The target was the response regulator receiver domain from Gulbenkiania.

Target sequence: MSGWSGDGNTGMREEHTLRGASILVVDDDLDILELHKSVLEMEGYAVHTAASGSRALQVLDDIETPDLILLDFRMYDMTGVDFLARLEAEHPQLLDQTPVVFLTGMDSVPPSRAAGFIRKLTDLDRFIELVHEYASRRH

Starting minibinder sequence: MEVKIKMKKKYTNKKLKGEDNPKLIYELEVIITDGENEYQVFLGIFNDGKIVMSTDIEDEEDLEFVKKVVEENKDEAYKVIEEYEEEQ

Predicted complex (target, then binder):
């Protein structure tokens, strides 16, 4: 059991699994969608977007399960909590596999099955770091 | 009212060539002081000239005010970028 560390190059094989990971970004502000899509695509993610909670649920019917869902907490048509309830009803196993992370201007969010939240006033480098951390937690 | 704008970061995207999609190039920080109120926002500047405002402001009246102030100060934002590039 001991003694294997001679190679030490765990990054040499296809350990770059985060490249090509997919993210669904949901926000009713189209400019924010474009901003987040741009930065996440620069990091190598495949990005799907939806401009409402209802549209996001339709998109989830049409794509392979994403590795992460970034969800504006307060949207025109529903809140993030409403979205999670709809998601659990319509895609009952998805929350077991895919972290959902809220984007919010508040210091906290109500308790839920979401994996966490990111403050909207987060510089883009920190935003990218947090997204990477959540995307790496997929199950 | 006082508006301070500064360069926060320039992004280098190795795959800008041959791509039609807008790409983020600069991030600026804007601090707006209006009497007792202070607002902080970030501006994303894309290679096609689009400007996107990112903020945690949730009050709709404050958001409308800040959006108007940012729009009125776009020339200063471009001036900040030009000064940054001249120093490179």
């Amino acid at each position: 059991m001991s003694g294997w560390s001679g190679d030490g190059n765990t990054g040499m094989r296809e350990e770059h699994t985060l490249r090509g990971a997919s993210i669904l970004v949901v926000d009713d502000d189209l400019d924010i969608l474009e901003l987040h899509k741009s930065v996440l695509e620069m990091e190598g993610y495949a990005v799907h977007t939806a401009a409402s909670g209802s549209r996001a649920l339709q998109v989830l019917d049409d794509i392979e399960t994403p590795d992460l869902i970034l969800l504006d907490f307060r949207m025109y048509d529903m809140t993030g909590v409403d979205f999670l309830a709809r998601l659990e009803a319509e895609h009952p196993q998805l929350l077991d596999q895919t972290p959902v992370v809220f984007l919010t201007g508040m210091d906290s969010v109500p308790p839920s099955r979401a994996a966490g939240f990111i403050r909207k006033l987060t510089d883009l480098d920190r935003f990218i770091e947090l997204v990477h951390e959540y995307a790496s937690r997929r199950h | 009212m006082e508006v301070k704008i500064k360069m926060k970061k320039k992004y280098t995207n190795k795959k800008l060539k041959g791509e039609d999609n807008p790409k983020l190039i600069y991030e600026l920080e804007v601090i707006i002081t209006d009497g007792e109120n202070e607002y902080q926002v970030f501006l994303g500047i894309f290679n096609d000239g689009k400007i996107v405002m990112s903020t945690d402001i949730e009050d709709e009246e404050d958001l409308e005010f800040v959006k108007k102030v940012v729009e009125e100060n776009k020339d200063e934002a471009y001036k900040v970028i030009e000064e940054y590039e001249e120093e490179q």

All structures were computed, and each effect on binding was judged from a modelled interface rather than measured.

## Variant 1: K8A and F42K

K8A with F42K scored below the starting design. Binder strand residues K8 and F42 had both packed against target D123, and F42 also against L121. The variant could not be placed reliably on the target. Losing a long side chain and an aromatic ring may have weakened this patch, but their effects could not be separated.

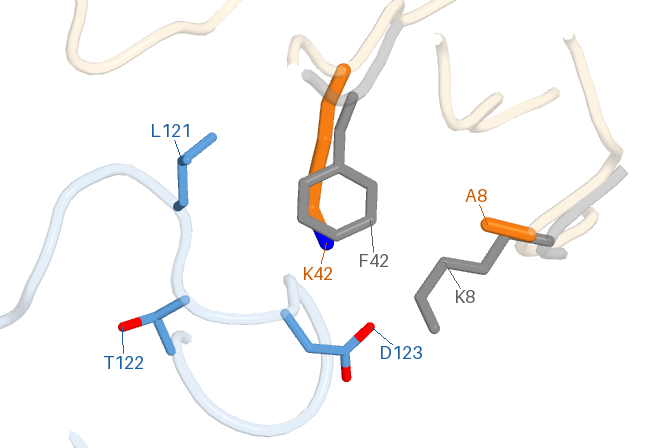
F42K and K8A beside target L121, T122 and D123, with old side chains gray, new ones orange and target residues blue. These views use one predicted model apiece and draw its polar contacts as dashes; the text counts only contacts that most of the models share.

## Variant 2: D56E

The predicted effect of D56E was negative. In a binder loop, D56 had formed a salt bridge with target R119 and lain against G105 and L121. With glutamate, the binding arrangement became uncertain. Since the charge was preserved, the extra length was probably the difficulty.

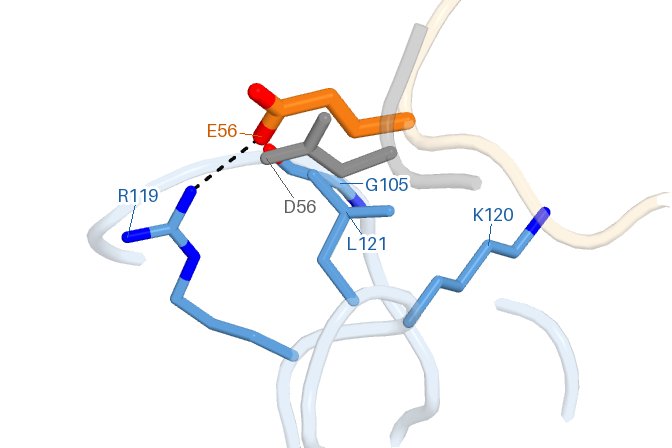
D56E with target G105, R119, K120 and L121.

## Variant 3: L24N

L24N left predicted binding about the same. Binder strand residue L24 had rested on target L35 and made a backbone hydrogen bond to S38. The variant's placement was unreliable, but the result suggested that leucine's hydrophobic contact was dispensable. The starting design remained the current lead.

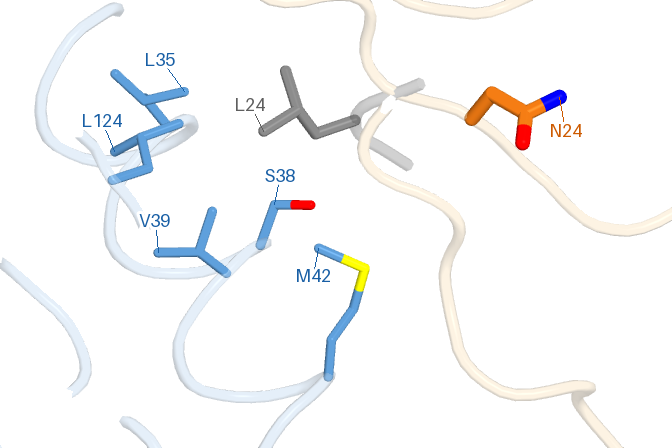
L24N, overlaid on the earlier pose, with target L35, S38, V39, M42 and L124.

## Variant 4: Y11Q and D56Y

Together, Y11Q and D56Y were predicted to weaken binding. Binder strand residue Y11 had packed against target L124, while D56 paired with R119. No dependable complex emerged. Glutamine removed an aromatic surface, and tyrosine put a bulky neutral group in place of a short acid, so either could have been responsible.

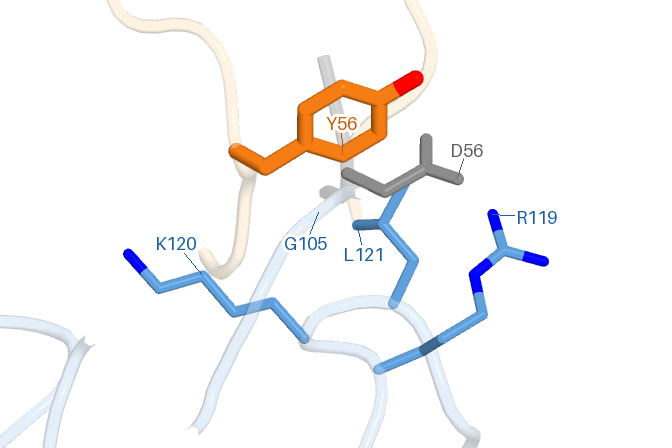
D56Y with target G105, R119, K120 and L121.

## Variant 5: T55S

T55S scored far above the starting design and became the current lead. This binder loop residue only grazed target K120 and L121, before and after. The binder shifted, however: Y11 now packed against target D125 and hydrogen-bonded to it, including to its backbone, while L24 lost its bond to S38. Removing threonine's methyl group may have allowed this more favorable seating.

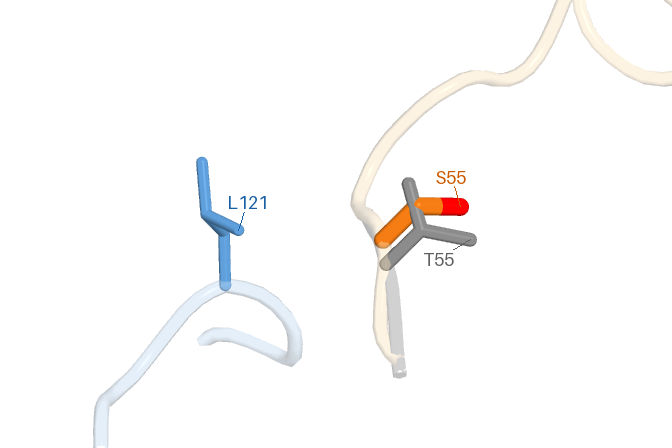
T55S beside target L121.

## Variant 6: N13S

The predicted effect of N13S was strongly negative. Binder loop residue N13 had brushed target M42, whereas serine made no lasting contact. Y11 lost its packing and hydrogen bonds with target D125. New packing of Y11 on M42 and L24 on L35 apparently did not compensate.

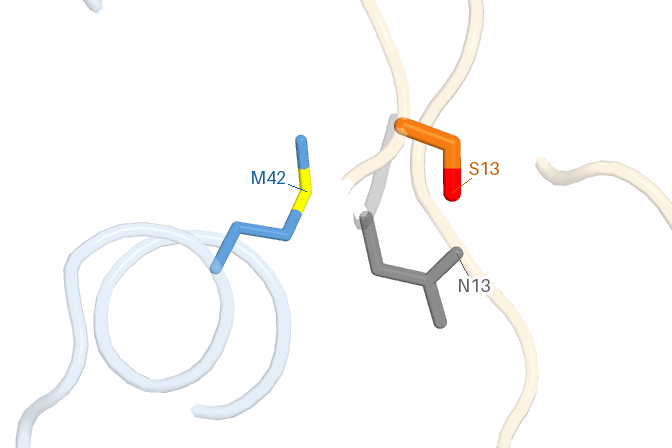
N13S beside target M42.

## Variant 7: S54M

S54M scored far below the current lead. Binder strand residue S54 had lightly touched target I32, L35, K120 and L121. Methionine packed against L35 and L124, a reasonable hydrophobic match, and binder L16 and L24 also gained packing. Yet Y11 lost its hold on target D125, which may have outweighed those gains.

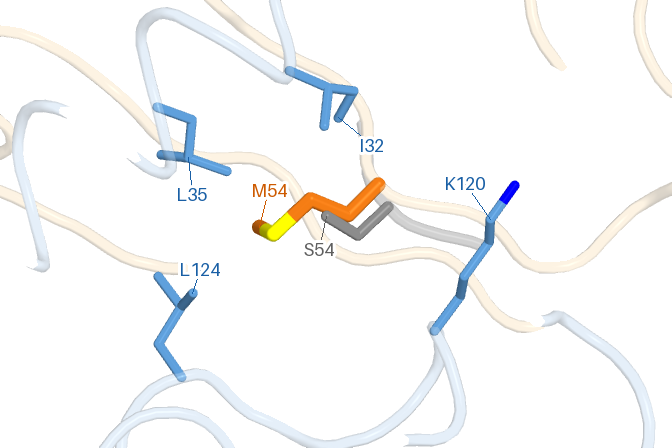
S54M with target I32, L35, K120 and L124.

## Variant 8: K17L

K17L was predicted to weaken binding greatly. Neither side chain at this binder loop position had a stable target contact. Elsewhere, Y11 lost a hydrogen bond to target D125 and its packing on I128, and binder I25 left target L35. The effect seemed indirect, perhaps through altered loop shape.

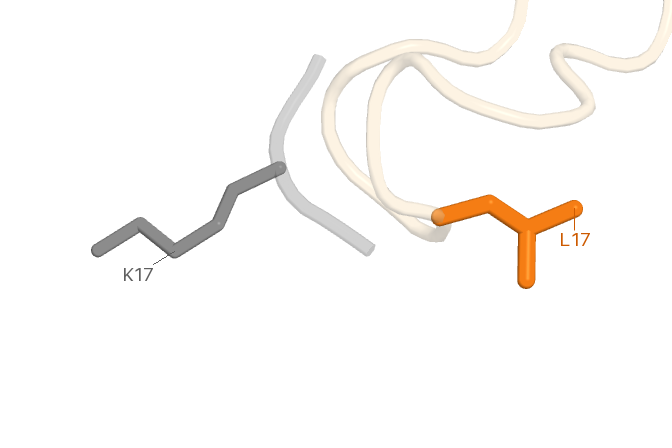
K17L, with the old binder overlaid on the new pose and no target residue nearby.

## Variant 9: D20N

Neutralizing a binder loop charge with D20N had a large negative predicted effect. Neither residue engaged the target. Binder S54 gained a hydrogen bond to the backbone of target K120, and Y11 and L24 gained packing, but K9's packing and Y11's hydrogen bonds at target D125 disappeared. The contacts did not reveal how the replacement caused this.

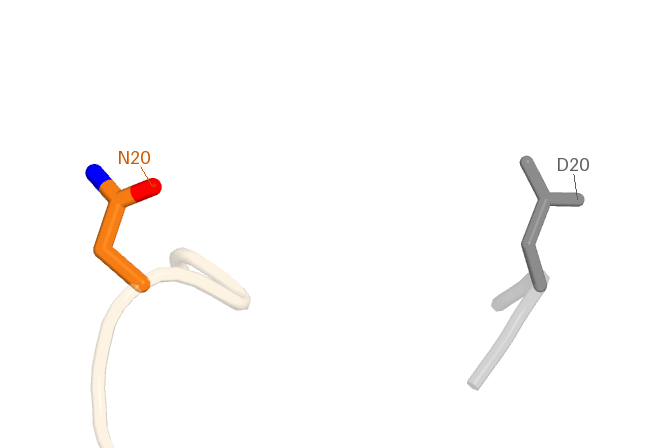
D20N, with the old binder overlaid on the new pose and no target residue nearby.

## Variant 10: N13S and S54M

N13S with S54M scored above the current lead, and both were carried forward alongside T55S. Binder S13 brushed target M42 as asparagine had, while M54 turned a glancing contact into packing against target L35 and L124. Binder K8 lost its salt bridge to target D123.

Each replacement alone had been strongly unfavorable and had separated Y11 from target D125. Together they preserved that interaction, which may have let the added hydrophobic packing pay off. Why the pair behaved differently was not evident from the contacts.

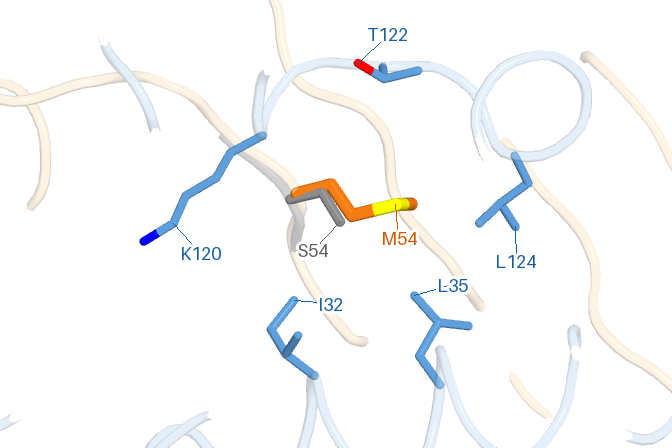
S54M with target I32, L35, K120, T122 and L124.

## Variant 11: E19P

E19P scored far below the new lead. This binder loop position stayed clear of the target, yet Y11 lost its interactions with target D125 while L24 gained packing on L35. Proline restricts backbone geometry and may have reshaped the loop following Y11.

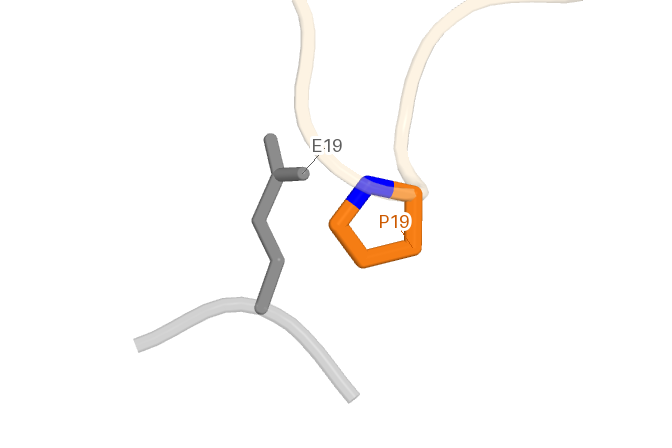
E19P, with the old binder overlaid on the new pose and no target residue nearby.

## Variant 12: K9E and Q40D

K9E and Q40D together were predicted to weaken binding sharply. Binder strand residue K9 had packed against target D125 and formed a salt bridge with it; glutamate put a like charge there instead. On another strand, Q40 had packed on target L121, which the shorter aspartate scarcely reached. Both repulsion and lost packing plausibly contributed.

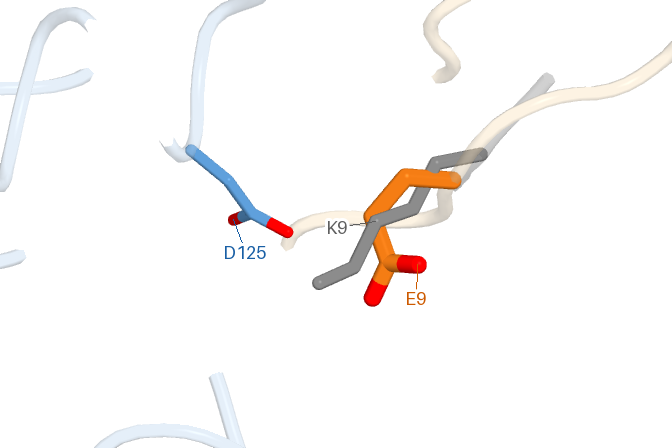
K9E beside target D125.

## Variant 13: Y84W

For Y84W, the predicted effect was strongly negative. Neither ring at this binder helix position contacted the target steadily. L24 regained contacts with target L35 and S38 while Y11 lost those with D125, resembling the starting arrangement. The contacts left this distant effect unexplained.

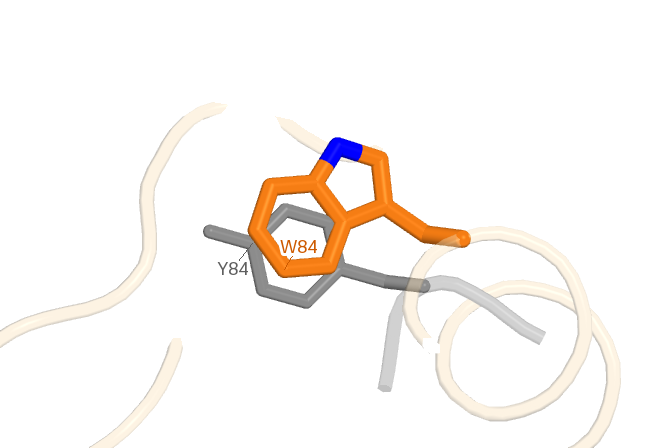
Y84W, with no target residue nearby.

## Variant 14: L16P and K17L

The combination of L16P and K17L scored well below the current lead. Both binder loop positions remained out of contact. Again Y11 disengaged from target D125, and L24 recovered its backbone bond to S38. K17L had already fared poorly in an earlier background, so proline could not be singled out.

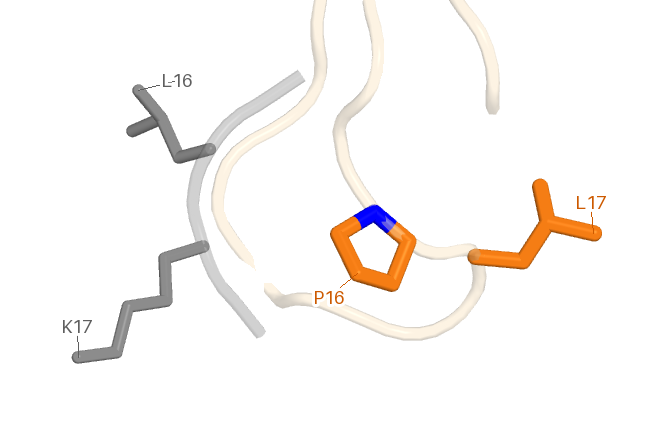
L16P and K17L, with the old binder overlaid on the new pose and no target residue nearby.

## Variant 15: K15V and E19P

K15V with E19P was predicted to weaken binding markedly. In the binder loop, V15 newly grazed target E41, M42 and G44, while position 19 stayed clear. K8 regained its salt bridge to target D123, but Y11 lost a hydrogen bond to D125 and packing on I128, and I25 left L35. E19P alone had been unfavorable enough to account for the decline.

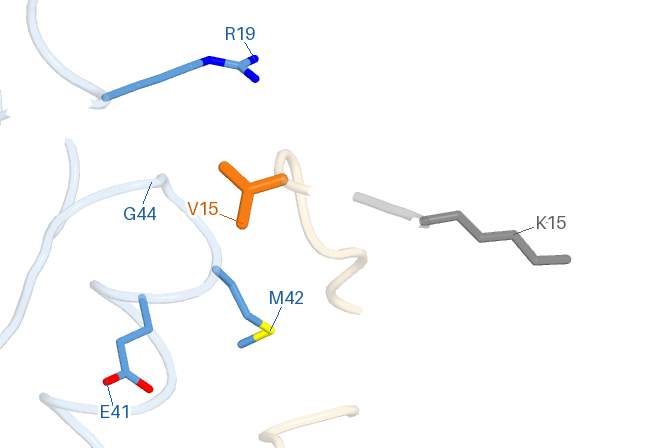
K15V with target R19, E41, M42 and G44, the old binder overlaid on the new pose.

## Variant 16: E58V

E58V fell far below the current lead. Binder loop residue E58 had skimmed target G105 and M106, and valine lost this contact. K8 and L24 gained interactions, but Y11 lost its hold on target D125. E58 had paired with target R74 in the starting design, so its charge may still have helped orient the binder.

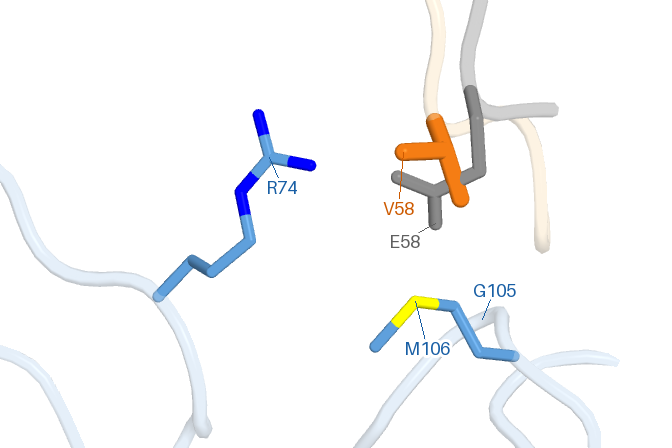
E58V with target R74, G105 and M106.

## Variant 17: K15V and N21K

The predicted effect of K15V with N21K was roughly neutral, and neither was kept. These binder loop positions made no persistent target contact before or after. Valine's tolerance here supported the inference that E19P had driven variant 15's decline.

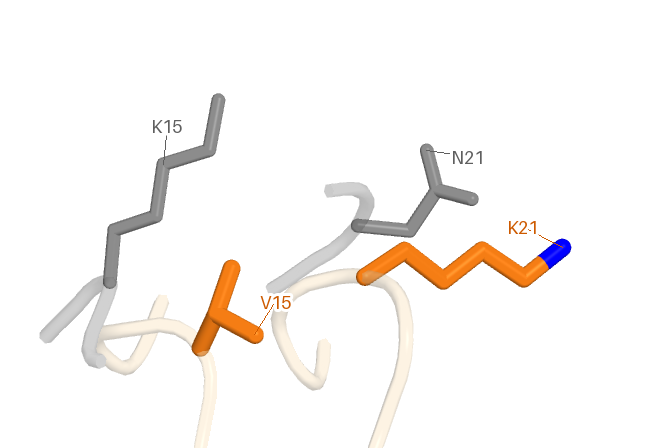
K15V and N21K, with no target residue nearby.

## Variant 18: K17L and G18D

K17L with G18D scored far below the current lead. Neither binder loop position held a target contact before or after. Salt bridges appeared from binder K8 to target D123 and from K14 to E43. However, the Y11 and I25 contacts lost with K17L alone were lost again, suggesting a similar disturbance.

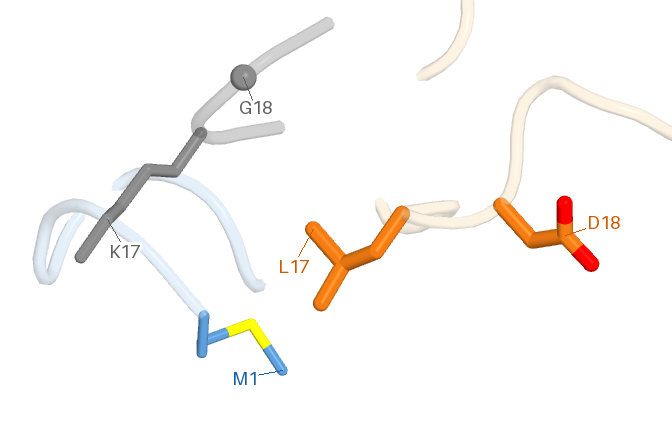
K17L and G18D with target M1, the old binder overlaid on the new pose.

## The final design

Variant 10, carrying N13S, S54M and T55S, was the best overall. It scored far above the start and had a confidently predicted interface.

Final sequence: MEVKIKMKKKYTSKKLKGEDNPKLIYELEVIITDGENEYQVFLGIFNDGKIVMMSDIEDEEDLEFVKKVVEENKDEAYKVIEEYEEEQ

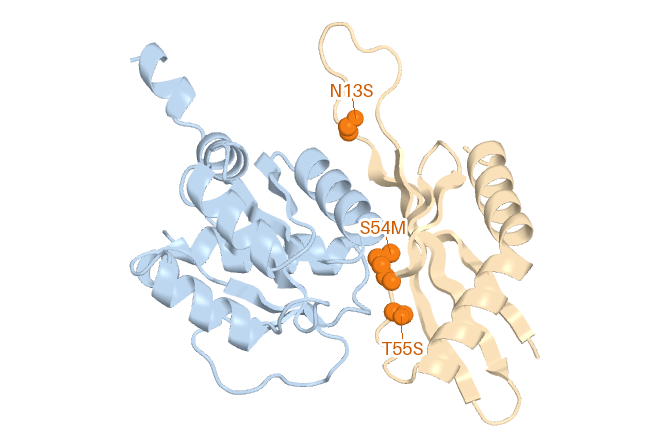
The final complex, with the target pale blue, the binder pale orange and side chains differing from the start as orange spheres.

## What the target wanted from a binder

The predictions favored hydrophobic side chains over the target's helical surface. Binder I25, F46, V52 and M54 gathered around target L35, and F42 lay along L121 to D123. Methionine at 54 helped only together with serine at 13, and the small serine at 55 appeared to set the binder's position.

They also favored tyrosine at binder position 11, whose ring covered target L124 and I128 while the residue hydrogen-bonded to D125. Complementary charges surrounded this packing: binder K9 faced target D125, K50 faced D31 and E34, and the short acid D56 faced R119.

The predictions argued against larger residues at binder position 56, acids at 9 and 40 together, and loss of E58. They also disfavored K17L, E19P, D20N and Y84W, although none touched the target steadily. Across most of the large declines, new contacts elsewhere failed to make up for loosening binder Y11 from target D125.